Q: The target is a fucolectin tachylectin-4 pentraxin-1 domain-containing protein from oysters (Ostreidae).

Target sequence: MNIAVSKPAILSTIFYPTQKASNAVDNVINCTSGLLTAHSQEEFEPWLRIDLQAKYDVIKVTIFNRQDSYGFRLHDLQVNVGDNEQENSCGFFKGPASEGDQIVVYCASGSLGTYVLLKILSQPGEMDIFHVCEVQVIGDFKQ

Starting nanobody, numbered sequentially: EVQLVESGGGLVQAGGSLRLSCVASGITVEDEDLAWYRQPPGNERDWVATIYRGDTAYADSVKGRFTVSRDNAKNTLYLQMNSLEPEDTATYYCWDYLHKIWGQGTLVTVSS

Here is the predicted structure of the unmutated complex.
């Protein structure tokens, strides 16, 4: 069961105002253009955080890439699960992705938290853009 | 060399209409993420509308009144502005996302 649908989400920055974080959790997996994505500005280590609104043992995170162009921007993706006390790595995707890719990141055992954080790890001196069509999260409710 | 040249600005009464044009060279309008921005006097540039791959998006302040479109044969981006208000007074710029290139701007003045 996807626990991310319609959950509160925040981007580090937003490029066009309509490319807001909620586009990543609106259950639209077919982004035929970048205008339909959650889309950051160009910056160092851009990120998306999804508030699960309860504690889960997160099992996997599925990322749906844009279908049109620039799919390669999804690379070096660190996926963390955390709460107000700690944040730990769930998994990592090296990339780069291709247009339309469905990337599955299986979380490390014991990935407990109330939010999922997706961050592109930029090289020193580089700027990156985070954009995603949809993020799905599978996990077990823990309280 | 990528160049964007806006035209079509002018003085118009409130409630009126204008169509702005942005002629592109060095890029193919059909393939590009292209946007209109505007800069009201004494203020920062604000996003107005974007067109990319047949999709469009609009700022809330112009939704339903403005339409962005393109003519691929003329390599030109358009902004159709209807029901103009004094608050729409600004210099309007077209912008190319990939190359980060601005046009020179065209002034729109909407009088009461």
């Amino acid at each position: 069961m996807n626990i991310a649908v319609s959950k509160p989400a925040i981007l580090s920055t937003i490029f066009y105002p309509t490319q807001k974080a909620s586009n990543a959790v609106d259950n639209v997996i077919n982004c035929t253009s970048g205008l339909l994505t959650a889309h950051s500005q160009e910056e160092f280590e851009p990120w998306l955080r999804i508030d699960l609104q309860a504690k889960y043992d997160v099992i996997k995170v599925t990322i749906f890439n844009r279908q049109d162009s620039y799919g390669f921007r999804l690379h070096d993706l660190q996926v963390n699960v955390g709460d107000n006390e700690q944040e730990n790595s769930c998994g990592f995707f090296k990339g780069p992705a291709s247009e339309g890719d469905q990337i599955v990141v299986y979380c490390a055992s014991g990935s407990l938290g109330t939010y999922v954080l997706l961050k592109i790890l930029s090289q020193p001196g580089e700027m990156d853009i985070f954009h995603v069509c949809e993020v799905q999260v599978i996990g077990d409710f823990k309280q | 060399e990528v160049q964007l040249v806006e035209s079509g600005g002018g003085l118009v009464q409130a409630g009126g209409s204008l169509r702005l044009s942005c002629v592109a060279s060095g890029i193919t309008v059909e393939d590009e993420d292209l946007a209109w921005y505007r800069q009201p006097p004494g203020n920062e540039r604000d996003w107005v509308a974007t067109i990319y791959r047949g999709d469009t998006a609009y700022a809330d302040s112009v939704k339903g009144r403005f339409t962005v479109s393109r003519d691929n044969a003329k390599n030109t981006l358009y902004l159709q502005m209807n029901s103009l208000e004094p608050e729409d007074t600004a210099t309007y710029y077209c912008w190319d996302y990939l190359h980060k290139i601005w046009g020179q701007g065209t002034l729109v003045t909407v009088s009461s």

All structures and binding outcomes here are computed predictions, and none has been measured.

What happens with p.Tyr52Ser and p.Leu98Tyr in the binder?

A: Tyr52 in CDR2 rests against the target's Ser33 and Leu35, and Leu98 in CDR3 against its Tyr70. The pair is predicted to weaken binding greatly, leaving no reliable pose. One edit removes a ring and the other adds one, and their effects cannot be separated. The starting design remains the reference, the best so far.

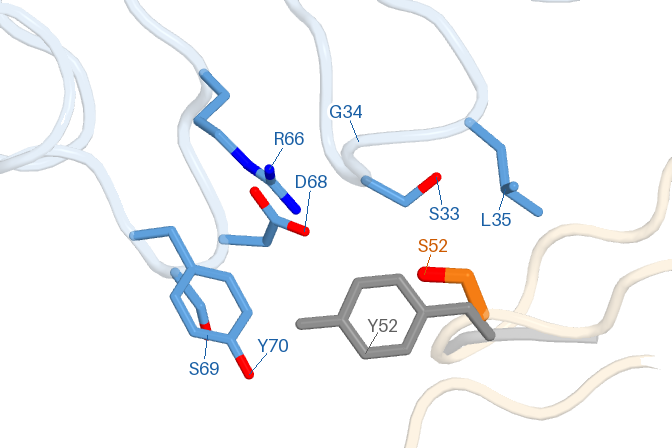
The p.Tyr52Ser site near target Ser33, Leu35 and Ser69, with the old side chain gray, the new one orange and target residues blue. The close-ups each come from a single predicted structure, whose polar contacts are dashed; the text follows the consensus of the predictions, so the two can differ.

Q: What about p.Glu32Leu with p.Leu98Tyr?

A: Glu32 in CDR1 has no stable partner, while Leu98 meets target Tyr70. This mutant is predicted to be very harmful, and no dependable complex emerges. Replacing an exposed charge with a hydrophobic group might disturb the loop, but contacts offer no explanation.

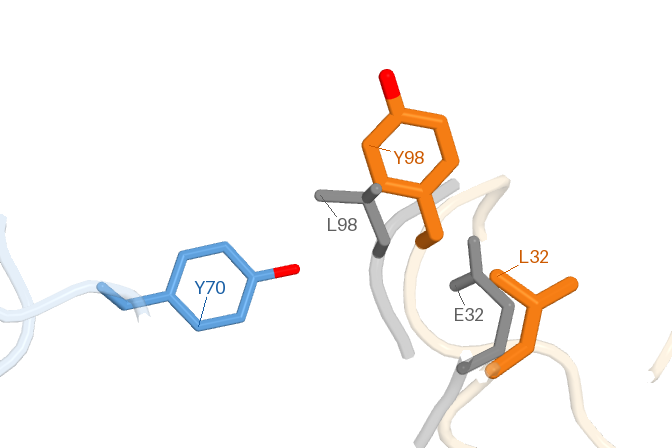
The edits p.Glu32Leu and p.Leu98Tyr, with target Tyr70.

Q: And p.Ala35Phe with p.Thr50Leu?

A: Ala35 in CDR1 and Thr50 in CDR2 both lie against target Tyr16, and Thr50 also reaches target Leu35. Predicted binding weakens sharply, with no trustworthy pose. Two larger side chains may overcrowd the space that Tyr16 occupies.

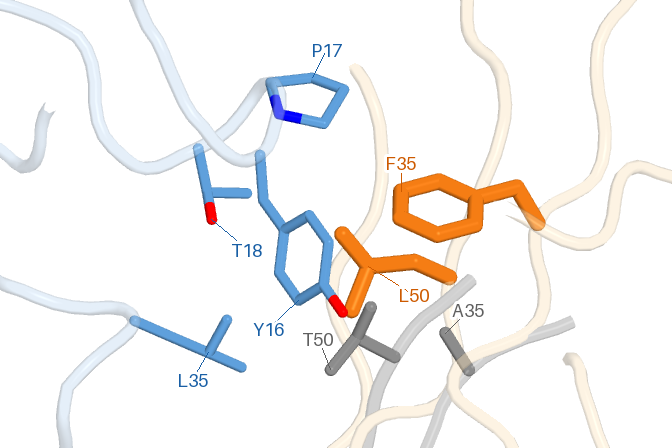
The edits p.Ala35Phe and p.Thr50Leu, with target Tyr16, Pro17, Thr18 and Leu35.

Q: How does p.Asp33Glu fare with p.Leu98Tyr?

A: Asp33 in CDR1 leans on target Tyr16 and hydrogen-bonds to it, and Leu98 touches target Tyr70. The combination is predicted to strengthen binding and becomes the reference. Glu33 keeps the hydrogen bond, and the binder's Tyr97 and Tyr98 both contact Tyr70. Binder Ala35 loses Tyr16, and Tyr97 loses its hydrogen bond to target His39. Broader aromatic contact around Tyr70 may outweigh those losses, though neither edit is isolated.

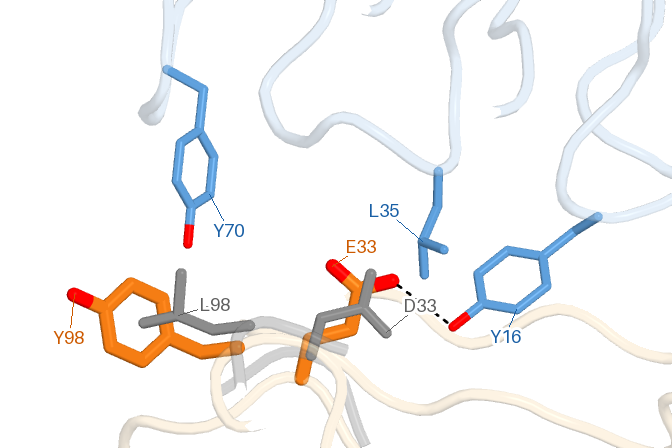
The edits p.Asp33Glu and p.Leu98Tyr, with target Tyr16, Leu35 and Tyr70.

Q: What do p.Leu34Ile, p.Tyr52Ser and p.Tyr97Glu do?

A: Leu34 in CDR1 makes no lasting target contact. Tyr52 covers the target's Ser33 and Leu35 and hydrogen-bonds to its Ser69. Tyr97 in CDR3 touches the target's Phe15 and Tyr70 and hydrogen-bonds to its Arg73.

Together the edits are predicted to be helpful, and all three enter the reference. Ile34 still has no partner. Ser52 hydrogen-bonds to Ser33 and retains Leu35, while Glu97 lies against Tyr70 with a backbone hydrogen bond. Binder Tyr98 gains a hydrogen bond to target Asp68, but Glu33 loses its bond to target Tyr16 and sits near Asp68's like charge. Shedding two rings may allow a closer fit. Ser52 also appeared in the unfavorable first mutant, so its context seems to matter.

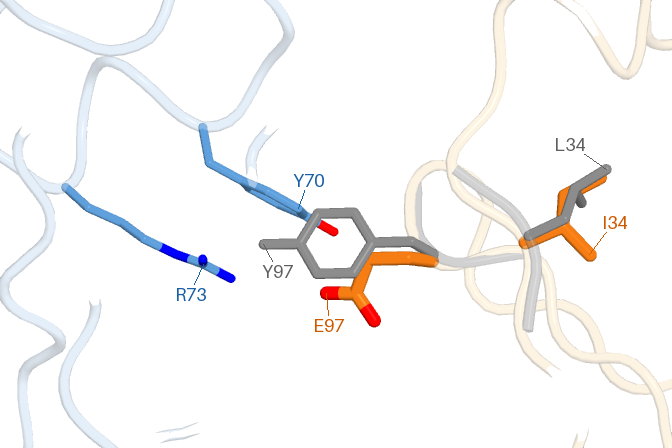
The edits p.Leu34Ile and p.Tyr97Glu, with target Tyr70 and Arg73.

Q: What follows from p.Asp55Pro, p.Thr56Ser and p.Tyr98Asp?

A: In CDR2, Asp55 rests on the target's helical Leu35 and Leu36, and Thr56 grazes its Thr18 and Leu35. Tyr98 spans target Asp68, Ser69 and Tyr70, hydrogen-bonding to Asp68. Binding is predicted to weaken greatly, and the placement is uncertain. Asp98 could repel Asp68, and proline could distort CDR2.

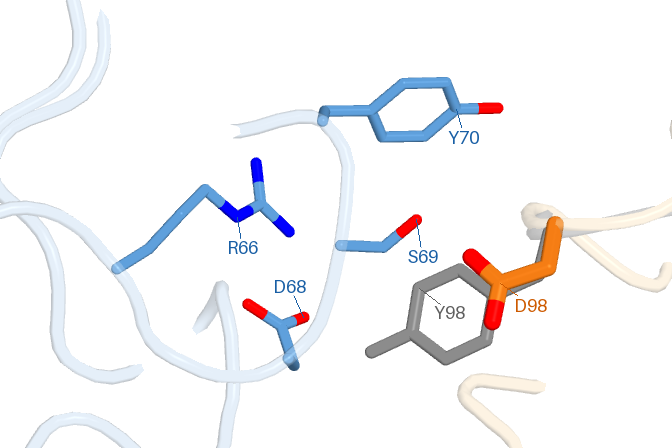
The p.Tyr98Asp site, with target Arg66, Asp68, Ser69 and Tyr70.

Q: How about p.Thr50Arg, p.Ser52Val and p.Tyr98Leu?

A: Thr50 and Ser52 both touch target Leu35, hydrogen-bonding to target Tyr16 and Ser33 respectively. Tyr98 lies along target residues 68 to 70. The prediction is that this set is very harmful, with no credible pose. All three hydroxyls disappear, and a long, charged arginine may not fit between Tyr16 and Leu35.

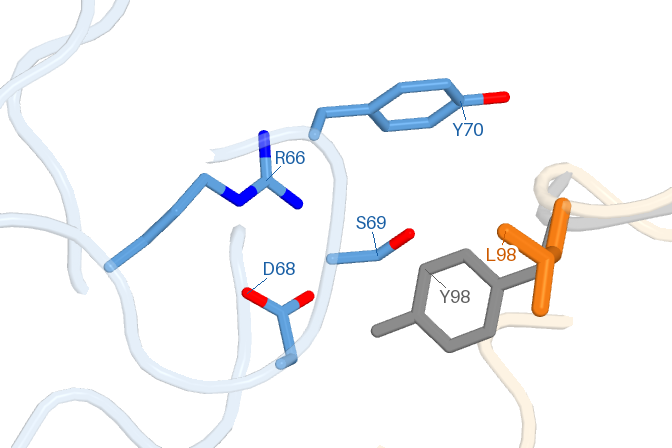
The p.Tyr98Leu site, with target Arg66, Asp68, Ser69 and Tyr70.

Q: And p.Asp55Glu with p.Tyr98Leu?

A: Asp55 contacts the target's Leu35 and Leu36, and Tyr98 its Asp68, Ser69 and Tyr70. These edits are predicted to weaken binding markedly. Glu55 keeps both leucines and adds target Ser33. Leu98 retains only Tyr70, making a backbone hydrogen bond to it as binder Glu97 loses its own. Reduced CDR3 contact may contribute, though the longer acid could also be responsible.

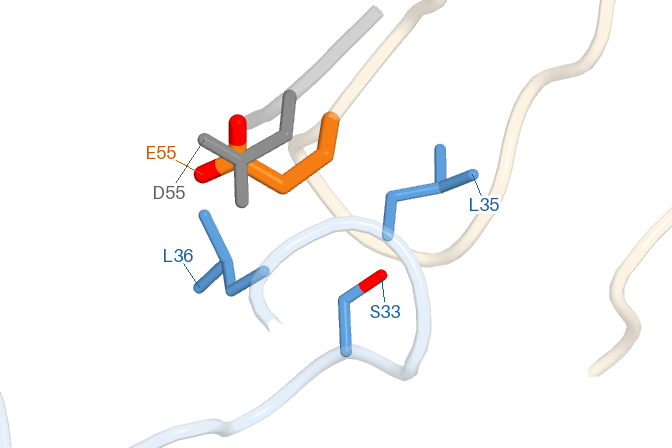
The p.Asp55Glu site, with target Ser33, Leu35 and Leu36.

Q: What comes of p.Glu33Tyr, p.Thr56Lys and p.Tyr98His?

A: Glu33 sits near the like-charged target Asp68, to which Tyr98 hydrogen-bonds. Thr56 only brushes the target's Thr18 and Leu35. The mutant is predicted to be strongly harmful and has no reliable pose. Any relief from charge repulsion may be outweighed by bulk at position 33 or by the other edits.

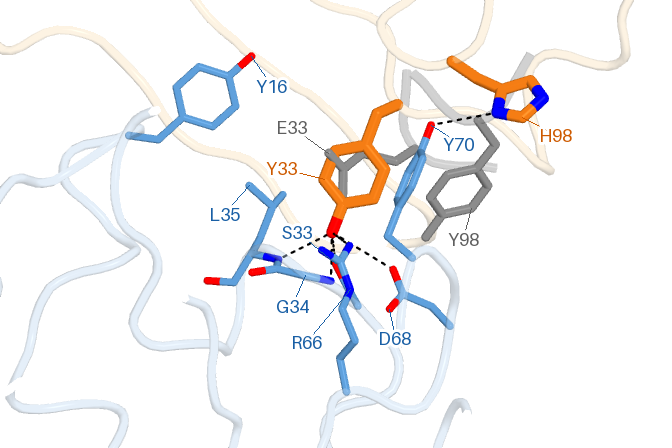
The edits p.Glu33Tyr and p.Tyr98His, with target residues including Tyr16, Asp68 and Tyr70.

Q: What about p.Ala35Leu with p.Lys100Met?

A: Ala35 lightly touches target Tyr16. Lys100 in CDR3 hydrogen-bonds to target Tyr70, close to the positive target Arg73. Predicted binding weakens severely, without a convincing complex. Methionine lacks lysine's hydrogen-bond donor, and leucine may crowd Tyr16, as suspected for phenylalanine at position 35.

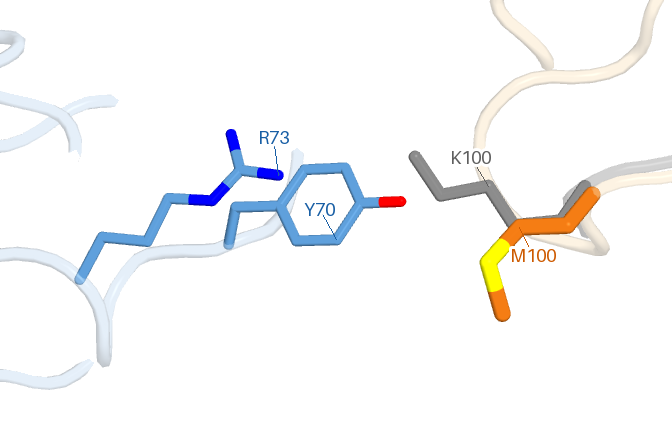
The p.Lys100Met site, with target Tyr70 and Arg73.

Q: How do p.Thr50Arg, p.Arg53Lys and p.Asp55Glu fare?

A: These CDR2 residues line one stretch of the target: Thr50 meets Tyr16 and Leu35, Arg53 meets Ser33, and Asp55 meets Leu35 and Leu36. The edits are predicted to be very harmful, and no pose is dependable. Two preserve charge, making arginine at 50 a natural suspect, but Glu55 has also appeared in an unfavorable mutant.

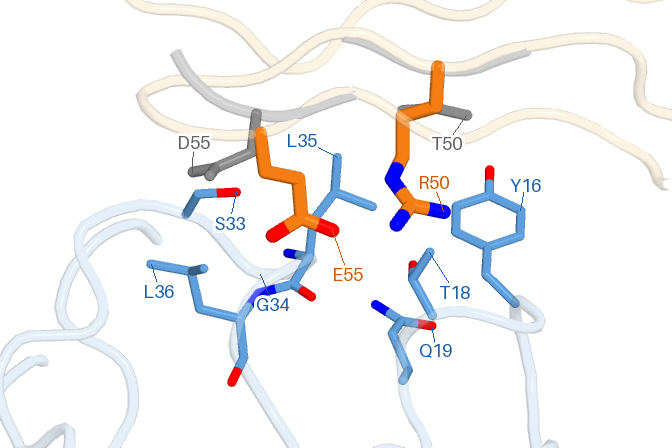
The edits p.Thr50Arg and p.Asp55Glu, with target residues including Tyr16, Ser33, Leu35 and Leu36.

Q: And p.Ser52Thr with p.Thr56Arg?

A: Ser52 hydrogen-bonds to target Ser33 and touches target Leu35, which Thr56 just skims. The pair is predicted to weaken binding greatly, leaving the pose unresolved. Threonine keeps a hydroxyl, so its extra methyl or the large arginine at 56 may be the difficulty.

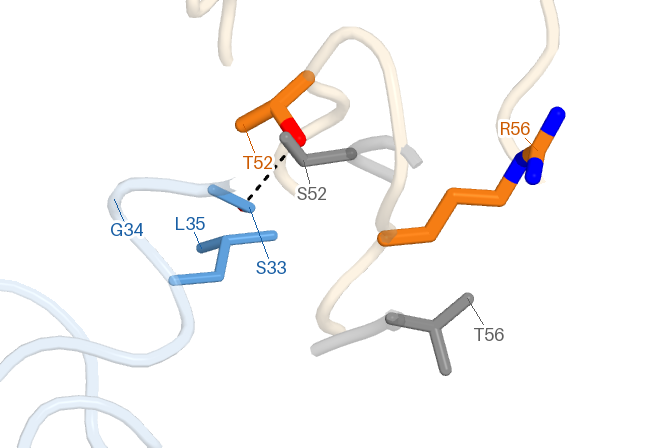
The edits p.Ser52Thr and p.Thr56Arg, with target Ser33, Gly34 and Leu35.

Q: What happens with p.Ser52Leu, p.Glu97Lys and p.Tyr98Leu?

A: Ser52 bonds to target Ser33, Glu97 to target Tyr70 through a backbone hydrogen bond, and Tyr98 to target Asp68. This mutant is predicted to be highly harmful. The binder shifts, with Leu52 against the target's Ser33 and Leu35, Lys97 against its Phe15, and Leu98 scarcely reaching Tyr70. Hydrogen bonds form elsewhere, to target Tyr16 and Thr32, but apparently do not compensate for the three lost at the edited positions.

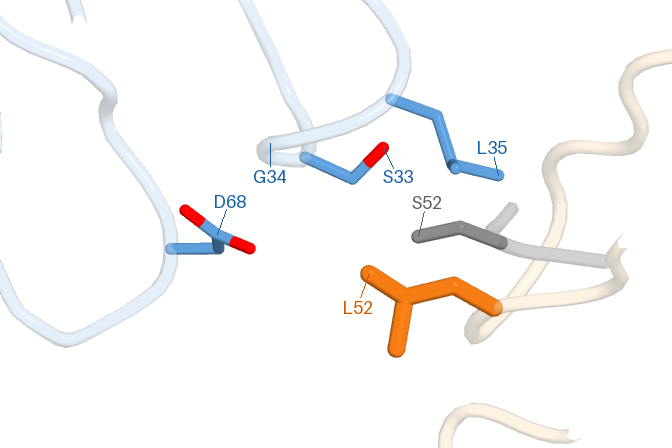
The p.Ser52Leu site, with target Ser33, Gly34, Leu35 and Asp68.

Q: What about p.Tyr58Glu, p.Tyr98His and p.Lys100Arg?

A: Tyr58 in CDR2 grazes target Pro17, while Tyr98 and Lys100 hydrogen-bond to the target's Asp68 and Tyr70 respectively. Binding is predicted to weaken substantially. Glu58 has no stable partner. His98 touches target Ser69 and Tyr70, with a backbone hydrogen bond to the latter, but loses Asp68. Arg100 gives up the Tyr70 bond while staying near target Arg73, so repulsion without a compensating bond may contribute.

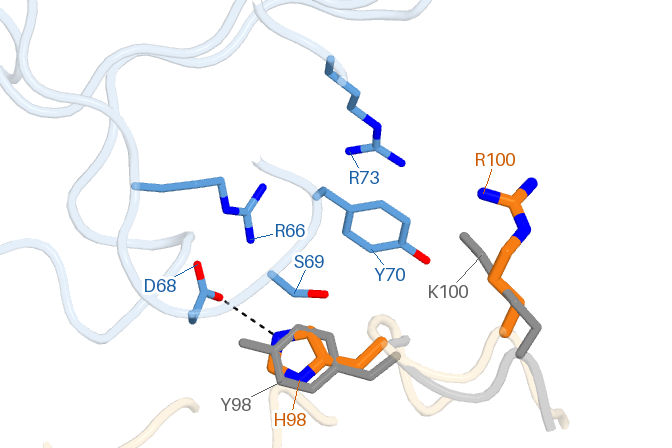
The edits p.Tyr98His and p.Lys100Arg, with target residues including Asp68, Tyr70 and Arg73.

Q: And p.Ser52Phe with p.Tyr98Leu?

A: Ser52 sits against the target's Ser33 and Leu35, and Tyr98 along its residues 68 to 70. The pair is predicted to be very harmful, with no reliable placement. Both hydroxyls are lost. Earlier references accommodated tyrosine at 52, so a ring may be awkward only in the present arrangement.

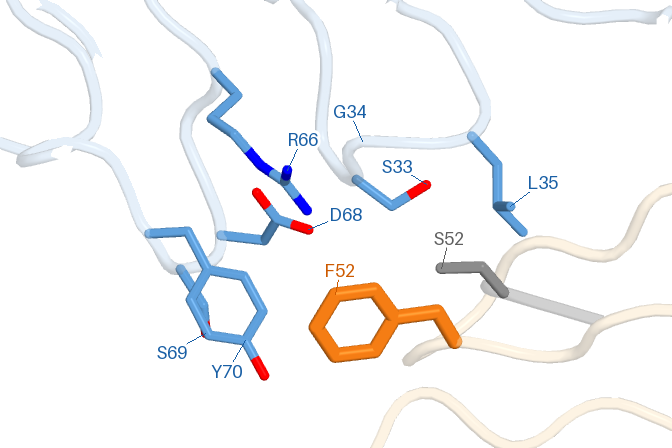
The p.Ser52Phe site, with target residues including Ser33, Leu35, Asp68 and Ser69.

Q: How do p.Glu33Ser and p.Tyr98Val fare?

A: Glu33 lies close to the like-charged target Asp68. Tyr98 hydrogen-bonds to that aspartate and also touches target Ser69 and Tyr70. The edits are predicted to strengthen binding, and both join the reference.

Ser33 on the binder has no steady partner, and Val98 contacts only Tyr70. The pose shifts: binder Arg53 and Asp55 gain hydrogen bonds to target Ser69 and Thr32, and binder Trp95 regains target Phe15. Meanwhile, Ser52 loses its bond to target Ser33, and Glu97 leaves Tyr70. Removing repulsion and bulk may let the binder settle differently. Tyr98's bond to Asp68 is evidently dispensable in this setting.

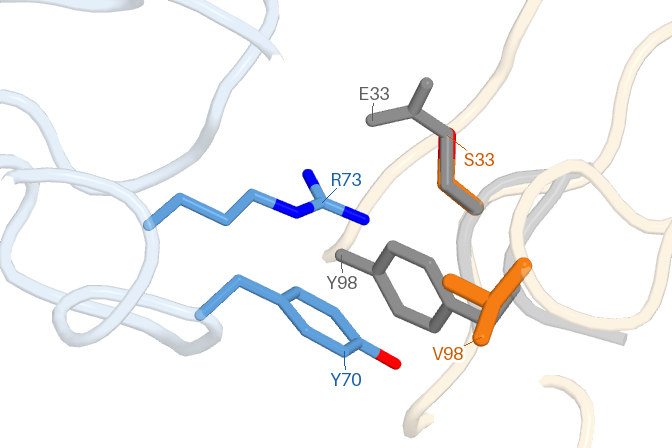
The edits p.Glu33Ser and p.Tyr98Val, with target Tyr70 and Arg73.

Q: Which design is best overall?

A: That last mutant, which has a confidently modelled interface and is predicted to bind far more strongly than the start. It carries p.Asp33Ser, p.Leu34Ile, p.Tyr52Ser, p.Tyr97Glu and p.Leu98Val.

Final sequence: EVQLVESGGGLVQAGGSLRLSCVASGITVEDESIAWYRQPPGNERDWVATISRGDTAYADSVKGRFTVSRDNAKNTLYLQMNSLEPEDTATYYCWDEVHKIWGQGTLVTVSS

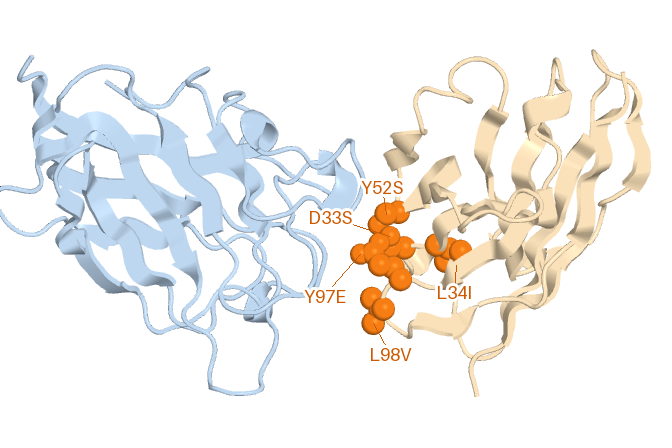
The final complex, with the target pale blue, the binder pale orange and side chains that differ from the start as orange spheres.

Q: What does this target want from a binder?

A: The predictions favor aromatic and compact polar contacts around the target's loop from Phe15 to Thr18. The binder's framework Trp47 covers Tyr16, Pro17 and Thr18, Trp95 meets Phe15, and Thr50 and Glu97 hydrogen-bond to Tyr16.

Around target Leu35, they favor short CDR2 side chains: Thr50, Ser52, Asp55 and Ala57. Asp55 also hydrogen-bonds to the target's Thr32 and Ser33, while binder Arg53 reaches its Ser69. In CDR3, a compact hydrophobic Val98 meets target Tyr70, and Lys100 forms a salt bridge with target Glu42. A small, neutral residue at binder position 33 avoids placing an acid beside target Asp68.

The predictions disfavor mutants that enlarge binder positions 35, 50, 55 or 56, enlarge Ser52 once it is in place, or replace Lys100. Every mutant combined several edits, so these preferences are inferences that depend on the surrounding sequence.